Engineer: The surface our nanobody covers combines beta strands with a neighbouring helical stretch. It belongs to HybF, a hydrogenase nickel incorporation protein from unclassified Actinomycetota.

The target sequence is: MHEIGITQGIIDRAREAAVQNGAERITEVHIVITPVADFTEDALQMFFTMLTEDDDLFRGAVLHADHRPVAATCQECGDEFSVEAPGPTCPKCGSFNVRLDPEAPMVQLTDVIIDEG

The starting nanobody is: QVQLVESGGGPVEAGGSLRLSCAASGRTSSIKAMAWFRQAPGKEREFLSVLYWRDGSTSIADSVKGRFTMSRDPAKITVYLQMNGLKPEDTAVYYCAAARKIIVGGLYTPRVFDDWGQGTQVTVSS

Modelled complex:
């Protein structure tokens, strides 16, 4: 499942940032999730818990997800709009033929809160 | 907890320069990064630049790269935004922000910053 790999990548980047800043603990990991993701926040939460449960650096850490809209273009009428949920339709013409911003991430780590001891 | 005061804004002619300052006070030892944002009328706050306090490194938005430079005075908890080649579209309220968390990746939204100044107006006339 690619969710495990995505979640592990988030954990690895959070660890790198925390260690570089002298952290004894990570208390919060904050991510953005977008409608490009084909998985749920609940899946990321489950894998975060599983992958960190025996990791002292992440003991008690909370994963916070902020859901961000993505820019989209209707391929039928050319309208540009913002998508907040998977499976969008064009608000102008009703078409299902919508292109989401190809540069938009599924998930992105934004910040880490640490305890330096 | 952290108080931020911007200064140095004002009117300037197109092509001109301004240097904005932001002085931090209060619990400044908790600051991990400081940033500049701006907000033009009717627009959302736009990220301009961030400075990481640990090593003084900076990142700057592509829209102002080459014209704007962020720096700091490490003896004071103060950051600067040098703005050169100003254009009428740079007219906005400029905000200083501070983060008490470690920012990772390139997504610098307002929500990752914990403390904000009141802003300083920059008006660029043609």
């Amino acid at each position: 499942m690619h969710e495990i790999g995505i979640t592990q990548g988030i954990i690895d980047r959070a660890r790198e940032a925390a260690v570089q800043n002298g952290a004894e603990r990570i208390t919060e990991v904050h991510i953005v999730i977008t409608p490009v993701a084909d998985f749920t926040e609940d899946a990321l939460q489950m894998f975060f818990t599983m992958l960190t449960e025996d990791d002292d650096l992440f003991r008690g850490a909370v994963l916070h997800a902020d859901h961000r809209p993505v820019a989209a273009t209707c391929q039928e009428c050319g309208d540009e709009f913002s998508v907040e949920a998977p499976g969008p339709t064009c608000p102008k013409c009703g078409s299902f033929n919508v292109r989401l911003d190809p540069e938009a991430p599924m998930v992105q780590l934004t910040d880490v809160i640490i305890d330096e001891g | 907890q952290v108080q931020l005061v911007e200064s140095g804004g004002g009117p300037v002619e197109a092509g001109g320069s301004l240097r904005l300052s932001c002085a931090a006070s209060g619990r400044t030892s908790s600051i991990k990064a400081m940033a500049w944002f701006r907000q033009a009328p009717g627009k959302e706050r736009e990220f301009l630049s961030v400075l990481y306090w640990r090593d003084g490194s900076t990142s700057i938005a592509d829209s102002v790269k080459g014209r704007f430079t962020m720096s700091r005075d490490p003896a004071k908890i103060t950051v600067y935004l040098q703005m050169n080649g100003l254009k009428p579209e740079d007219t906005a309220v400029y905000y200083c922000a501070a983060a008490r968390k470690i920012i990772v990746g390139g997504l610098y939204t307002p929500r990752v910053f914990d403390d904000w100044g009141q802003g300083t107006q920059v008006t660029v006339s043609s």

Analyst: Numbering runs sequentially along each chain, with no antibody scheme. Every structure and binding effect here is computed, not measured. Each design is compared with the working design, the best so far.

Engineer: Binder G106, in CDR3, has no stable contact with the target. Does G106D leave predicted binding intact?

Analyst: Yes, essentially untouched. The aspartate hydrogen-bonds to target Q108, and binder R111 to target H30, apparently for no net gain. Glycine stays.

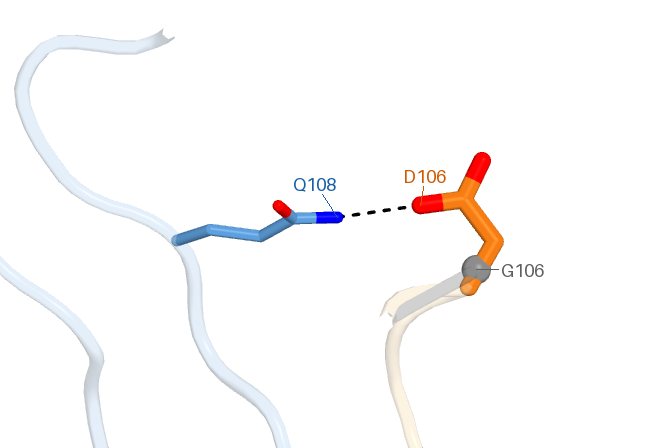
G106D near target Q108, with the old side chain gray, the new one orange and target residues blue. Here and below, any dashes link polar atoms that lie close in one sampled model; the text follows the consensus of the predictions, so the two can differ.

Engineer: Binder R54, in CDR2, rests against the target's helical Q20 and N21. Would you expect R54E to help engagement?

Analyst: No, it is predicted to hinder it. Glutamate only grazes those two residues, probably because it lacks arginine's reach. We keep R54.

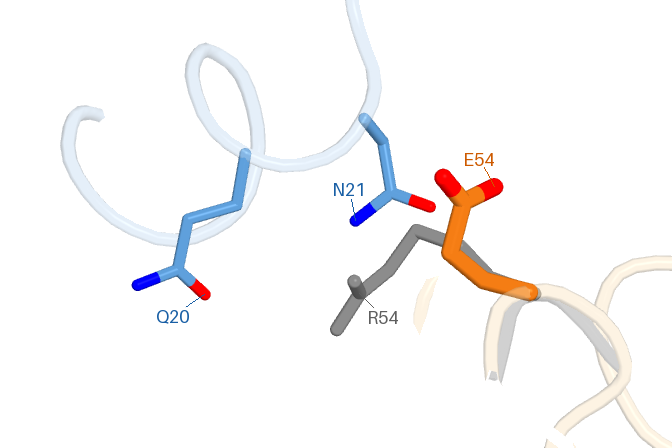
R54E beside target Q20 and N21.

Engineer: Binder R111, in CDR3, lies against target D66 and forms a salt bridge with it. Which direction does binding move with R111L?

Analyst: Sharply downward in the prediction, with no reliable placement of the binder. A hydrophobic side chain may suit this polar spot poorly, but there are no trustworthy contacts to confirm that.

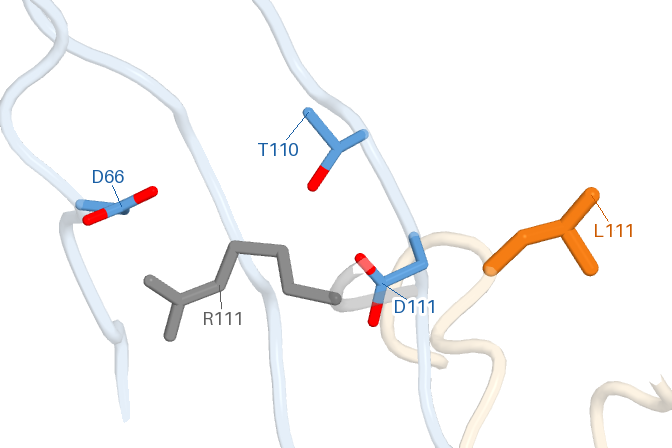
R111L laid onto the earlier design's pose, with target D66, T110 and D111.

Engineer: R111E reverses the charge facing target D66. Does binding survive intact?

Analyst: Yes, intact as modelled, although glutamate makes no lasting target contact. The salt bridge therefore seems dispensable in this design, and its loss alone cannot explain the leucine result.

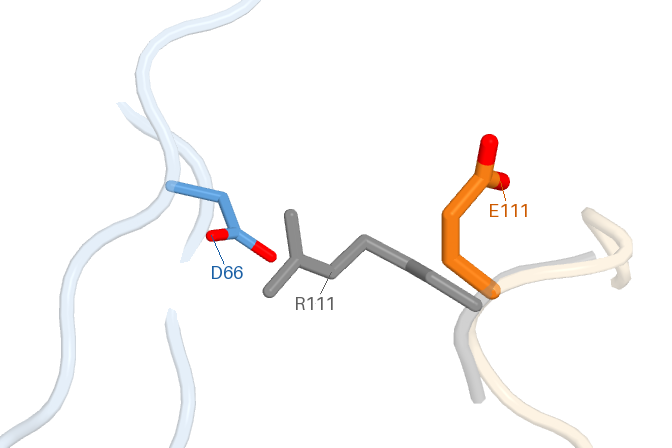
R111E near target D66.

Engineer: After R111S swaps that same partner of target D66 for a small polar residue, does the binder bind more or less avidly?

Analyst: Apparently neither; predicted binding looks unchanged. Serine just brushes target R68. The position seems to tolerate these polar replacements without benefiting, so arginine remains.

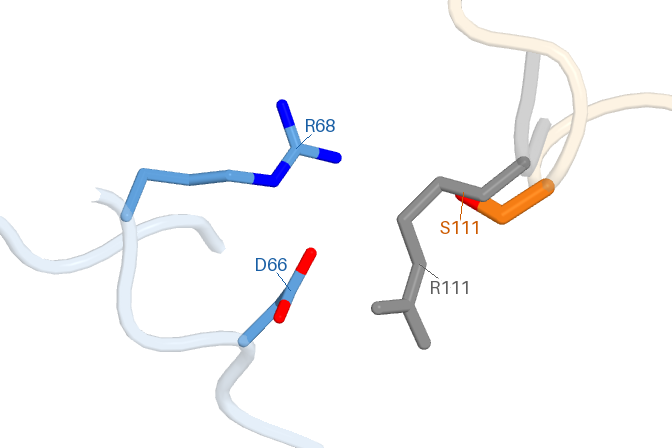
R111S with target D66 and R68.

Engineer: Binder V112, in CDR3, makes only glancing contact with target D111. Does V112M leave binding intact?

Analyst: Yes, and it greatly improves predicted binding. Methionine settles against target T110. Binder V104 gains packing with target T110 and D111, and binder T109 with target R68. The longer, flexible side chain probably fills a gap and helps seat the loop. V112M enters the working design.

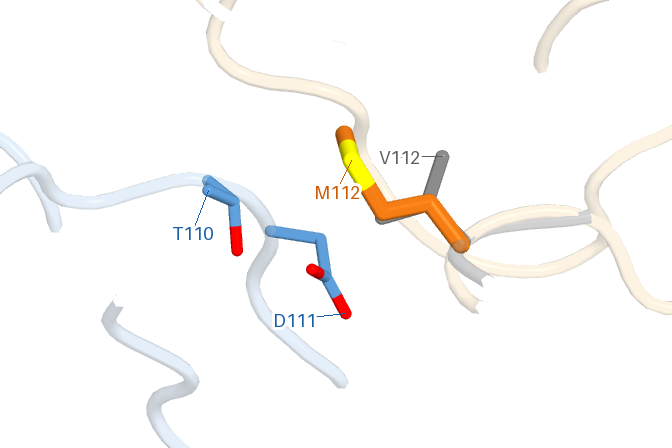
V112M with target T110 and D111.

Engineer: Binder L107, in CDR3, now covers target V32, Q108 and T110. Would you expect L107G to help engagement?

Analyst: No, it should hinder it, by the prediction. Glycine merely skims target Q108. Binder R54 gains contact with target Q20, but binder K101 loses its salt bridge to target D111, binder V104 and T109 lose packing, and binder R111 nears the like-charged target R68. Leucine's bulk likely steadies the loop on these strands, so it stays.

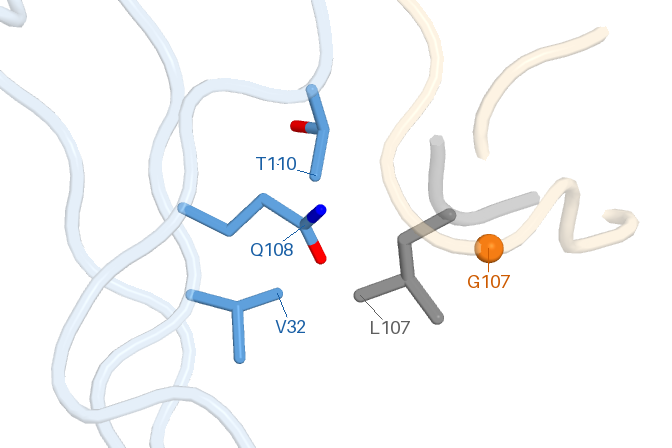
L107G with target V32, Q108 and T110.

Engineer: Binder R111 still pairs with target D66. Which direction does binding move with R111F?

Analyst: Downward, as computed. The salt bridge goes, and the ring hardly reaches target R68. As with leucine, a hydrophobic group seems a poor match for these charged surroundings.

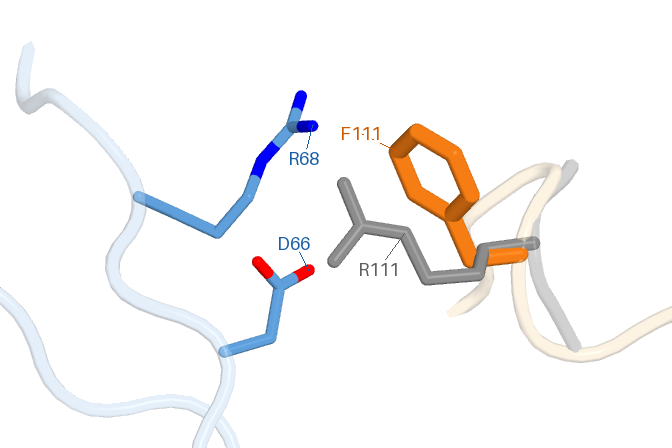
R111F with target D66 and R68.

Engineer: Binder V104, in CDR3, contacts target L109, T110 and D111, with a backbone-to-backbone hydrogen bond to that T110. Does binding survive V104N intact?

Analyst: No, predicted binding weakens drastically, and the binder's placement becomes uncertain. A polar amide is presumably costly to bury beside target L109.

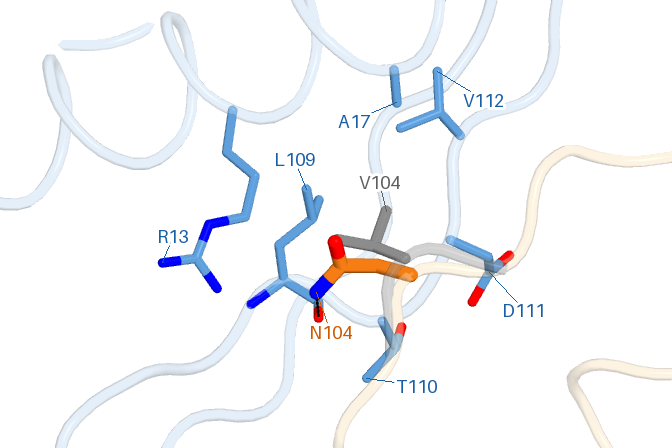
V104N with target R13, A17 and L109 through V112.

Engineer: V104A shrinks that same valine on target L109, T110 and D111. Does the binder then bind more or less avidly?

Analyst: Less avidly, the prediction suggests. Alanine keeps the backbone bond and contact with target L109 and T110, but loses target D111. Binder R54 picks up target Q20, while binder K101 loses its salt bridge and binder L107 and T109 shed contacts. Alanine probably underfills the site, so valine stays.

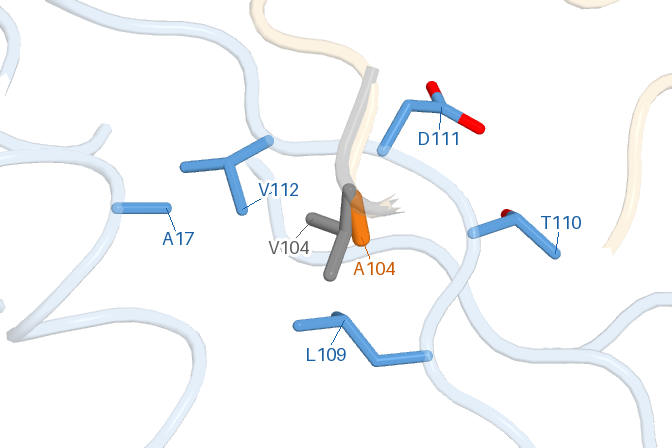
V104A with target A17 and L109 through V112.

Engineer: Does R111H, replacing the binder arginine that pairs with target D66, leave binding intact?

Analyst: No, it impairs modelled binding. Histidine is shorter and mostly neutral, and scarcely meets target D66. Perhaps rings fit badly here, or the bridge matters more after V112M; the contacts don't settle it. We keep arginine.

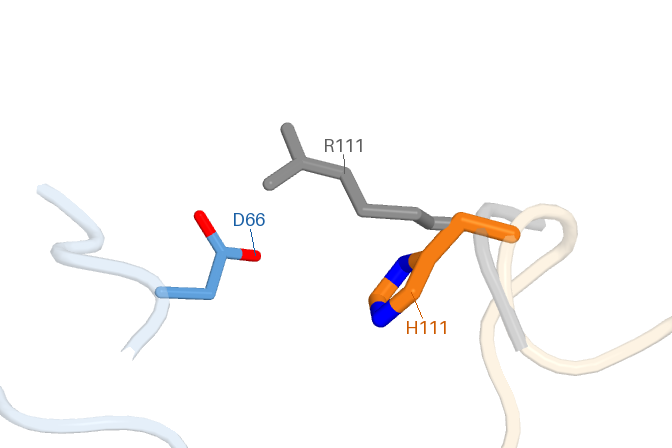
R111H near target D66.

Engineer: Back at binder V104, on target L109, T110 and D111, would you expect V104I to help engagement?

Analyst: Yes, it is predicted to help. Isoleucine retains the backbone bond and target L109 and T110, trading target D111 for R13 and V112. Binder K32 gains target I114, though binder T109 leaves target R68. The extra carbon likely fills space between strand and helix, consistent with the alanine and asparagine results. V104I joins the working design.

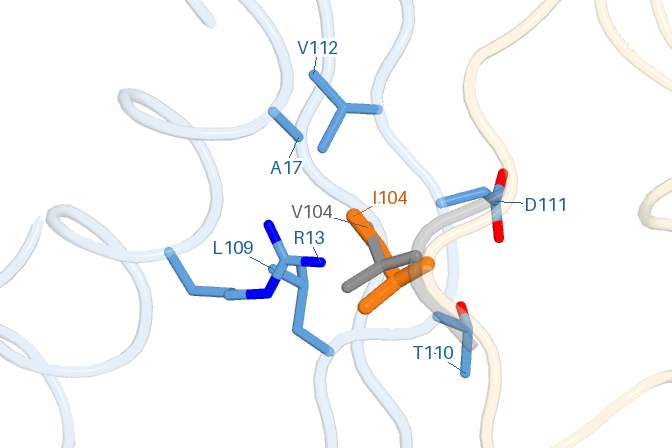
V104I with target R13, A17 and L109 through V112.

Engineer: Binder G106 now lightly touches target Q108. Which direction does binding move with G106D in this background?

Analyst: Steeply downward, as predicted this time. Aspartate only brushes target Q108. Binder I104 gains target A17 but loses packing with target T110, and binder I102 loses packing with target V112. The loop may now need glycine's flexibility, having tolerated aspartate before V112M and V104I. Glycine stays.

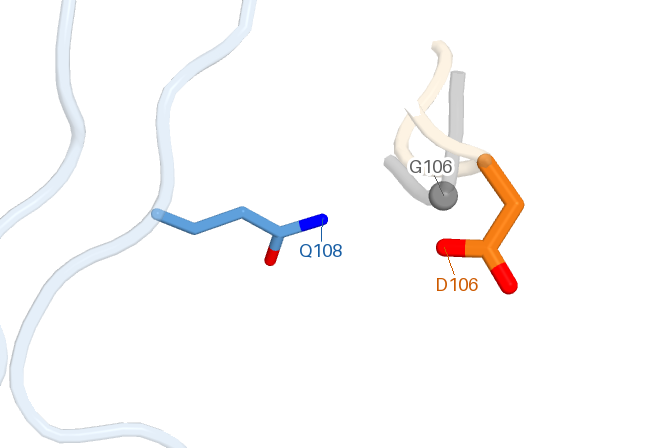
G106D near target Q108.

Engineer: Binder K101, in CDR3, lies along target D111 and I113 and forms a salt bridge with that aspartate. Does binding survive K101R intact?

Analyst: Yes, and it improves in the prediction. The partners are identical, so the contacts alone don't explain the gain. Arginine's broad, flat guanidinium may meet the carboxylate with better geometry. K101R goes into the working design.

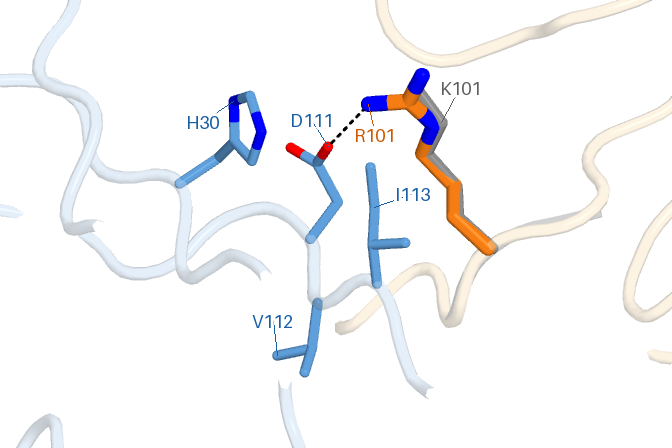
K101R with target H30, D111, V112 and I113.

Engineer: After R101N replaces that arginine on target D111 and I113, does the binder bind more or less avidly?

Analyst: Far less avidly, it seems, with no dependable predicted arrangement of the complex. Asparagine lacks both the charge and the length that lysine and arginine share, and either could matter. Arginine remains.

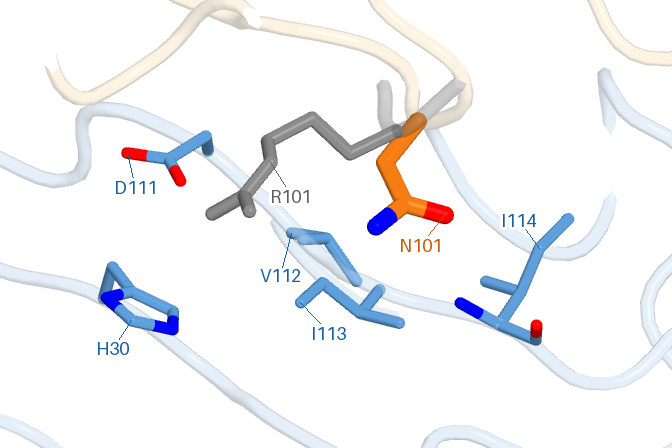
R101N laid onto the earlier design's pose, with target H30 and D111 through I114.

Engineer: Binder I102, in CDR3, nestles among target A17, N21, V112 and I114, and its backbone hydrogen-bonds to that of target V112. Does I102F leave binding intact?

Analyst: No, it severely impairs predicted binding. The backbone bond persists, but phenylalanine packs only against target N21, and binder K32 loses target I114. A rigid ring probably cannot enter the groove between helix and strand as isoleucine does.

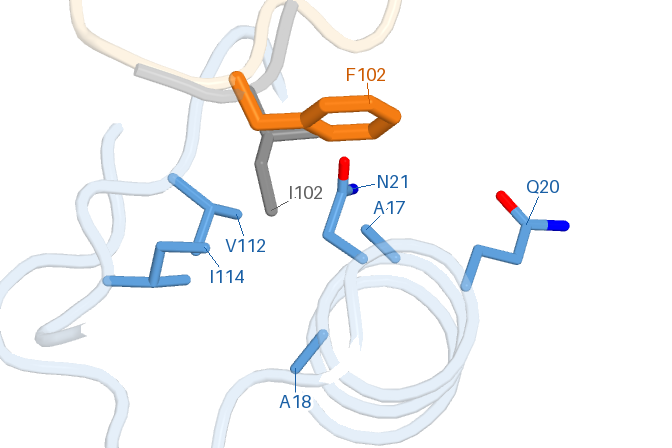
I102F with target A17, A18, Q20, N21, V112 and I114.

Engineer: Would you expect I102W, in that same site among target A17, N21, V112 and I114, to help engagement?

Analyst: No, it is predicted to hinder it greatly. Tryptophan keeps the backbone bond and target N21, V112 and I114. Yet like phenylalanine it misses target A17, and binder K32 again loses target I114. Shape appears to matter more than hydrophobic bulk, so isoleucine stays.

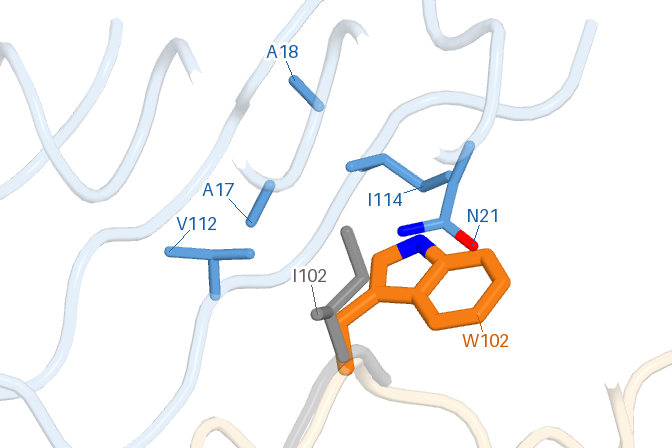
I102W with target A17, A18, N21, V112 and I114.

Engineer: Binder L107 now sits on target V32, R68 and T110. Which direction does binding move with L107Y?

Analyst: Nowhere; the prediction stays flat. Tyrosine keeps target V32 and R68 but gives up target T110, and binder M112 loses target D111. Given the glycine result, this site seems to want bulk but accept different shapes. Leucine is retained.

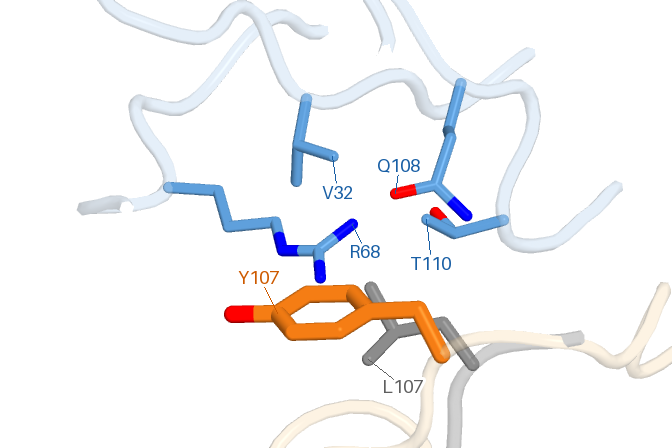
L107Y with target V32, R68, Q108 and T110.

Engineer: Which design comes out best overall?

Analyst: The one carrying V112M, V104I and K101R. It is predicted to bind far better than the start, with a confidently modelled interface.

Its sequence is: QVQLVESGGGPVEAGGSLRLSCAASGRTSSIKAMAWFRQAPGKEREFLSVLYWRDGSTSIADSVKGRFTMSRDPAKITVYLQMNGLKPEDTAVYYCAAARRIIIGGLYTPRMFDDWGQGTQVTVSS

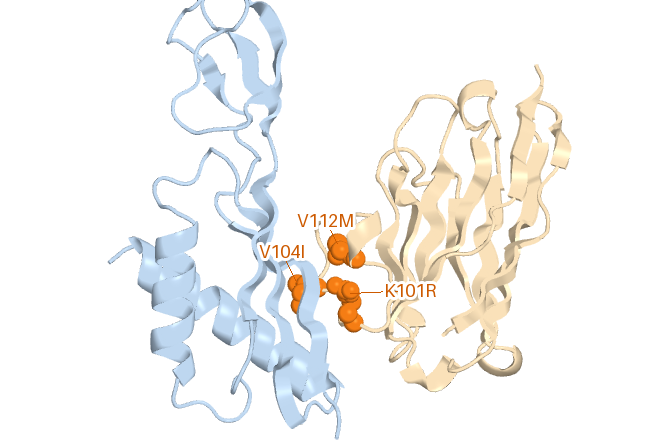
The whole final complex, with the target pale blue, the binder pale orange and the side chains that differ from the start as orange spheres.

Engineer: So what does this target want from a binder?

Analyst: The predictions favor a CDR3 that runs along the target strand, with binder 102 and 104 making backbone hydrogen bonds to target V112 and T110. Both do best with isoleucine, reaching toward the helix. Binder 101 wants a long positive side chain, preferably arginine, against target D111 and I113. Methionine at binder 112 and a bulky residue at binder 107 cover target T110 and its neighbours. At the edges, binder K32 pairs with target E116 and binder R111 with target D66, though polar replacements for that arginine are tolerated in the starting design.

On the binder, the predictions argue against aromatic rings at 102, alanine or asparagine at 104, asparagine at 101, glycine at 107, glutamate at 54, and leucine, phenylalanine or histidine at 111. They also favor keeping glycine at binder 106, where a mutation that is harmless in one design proves costly once the surrounding loop changes.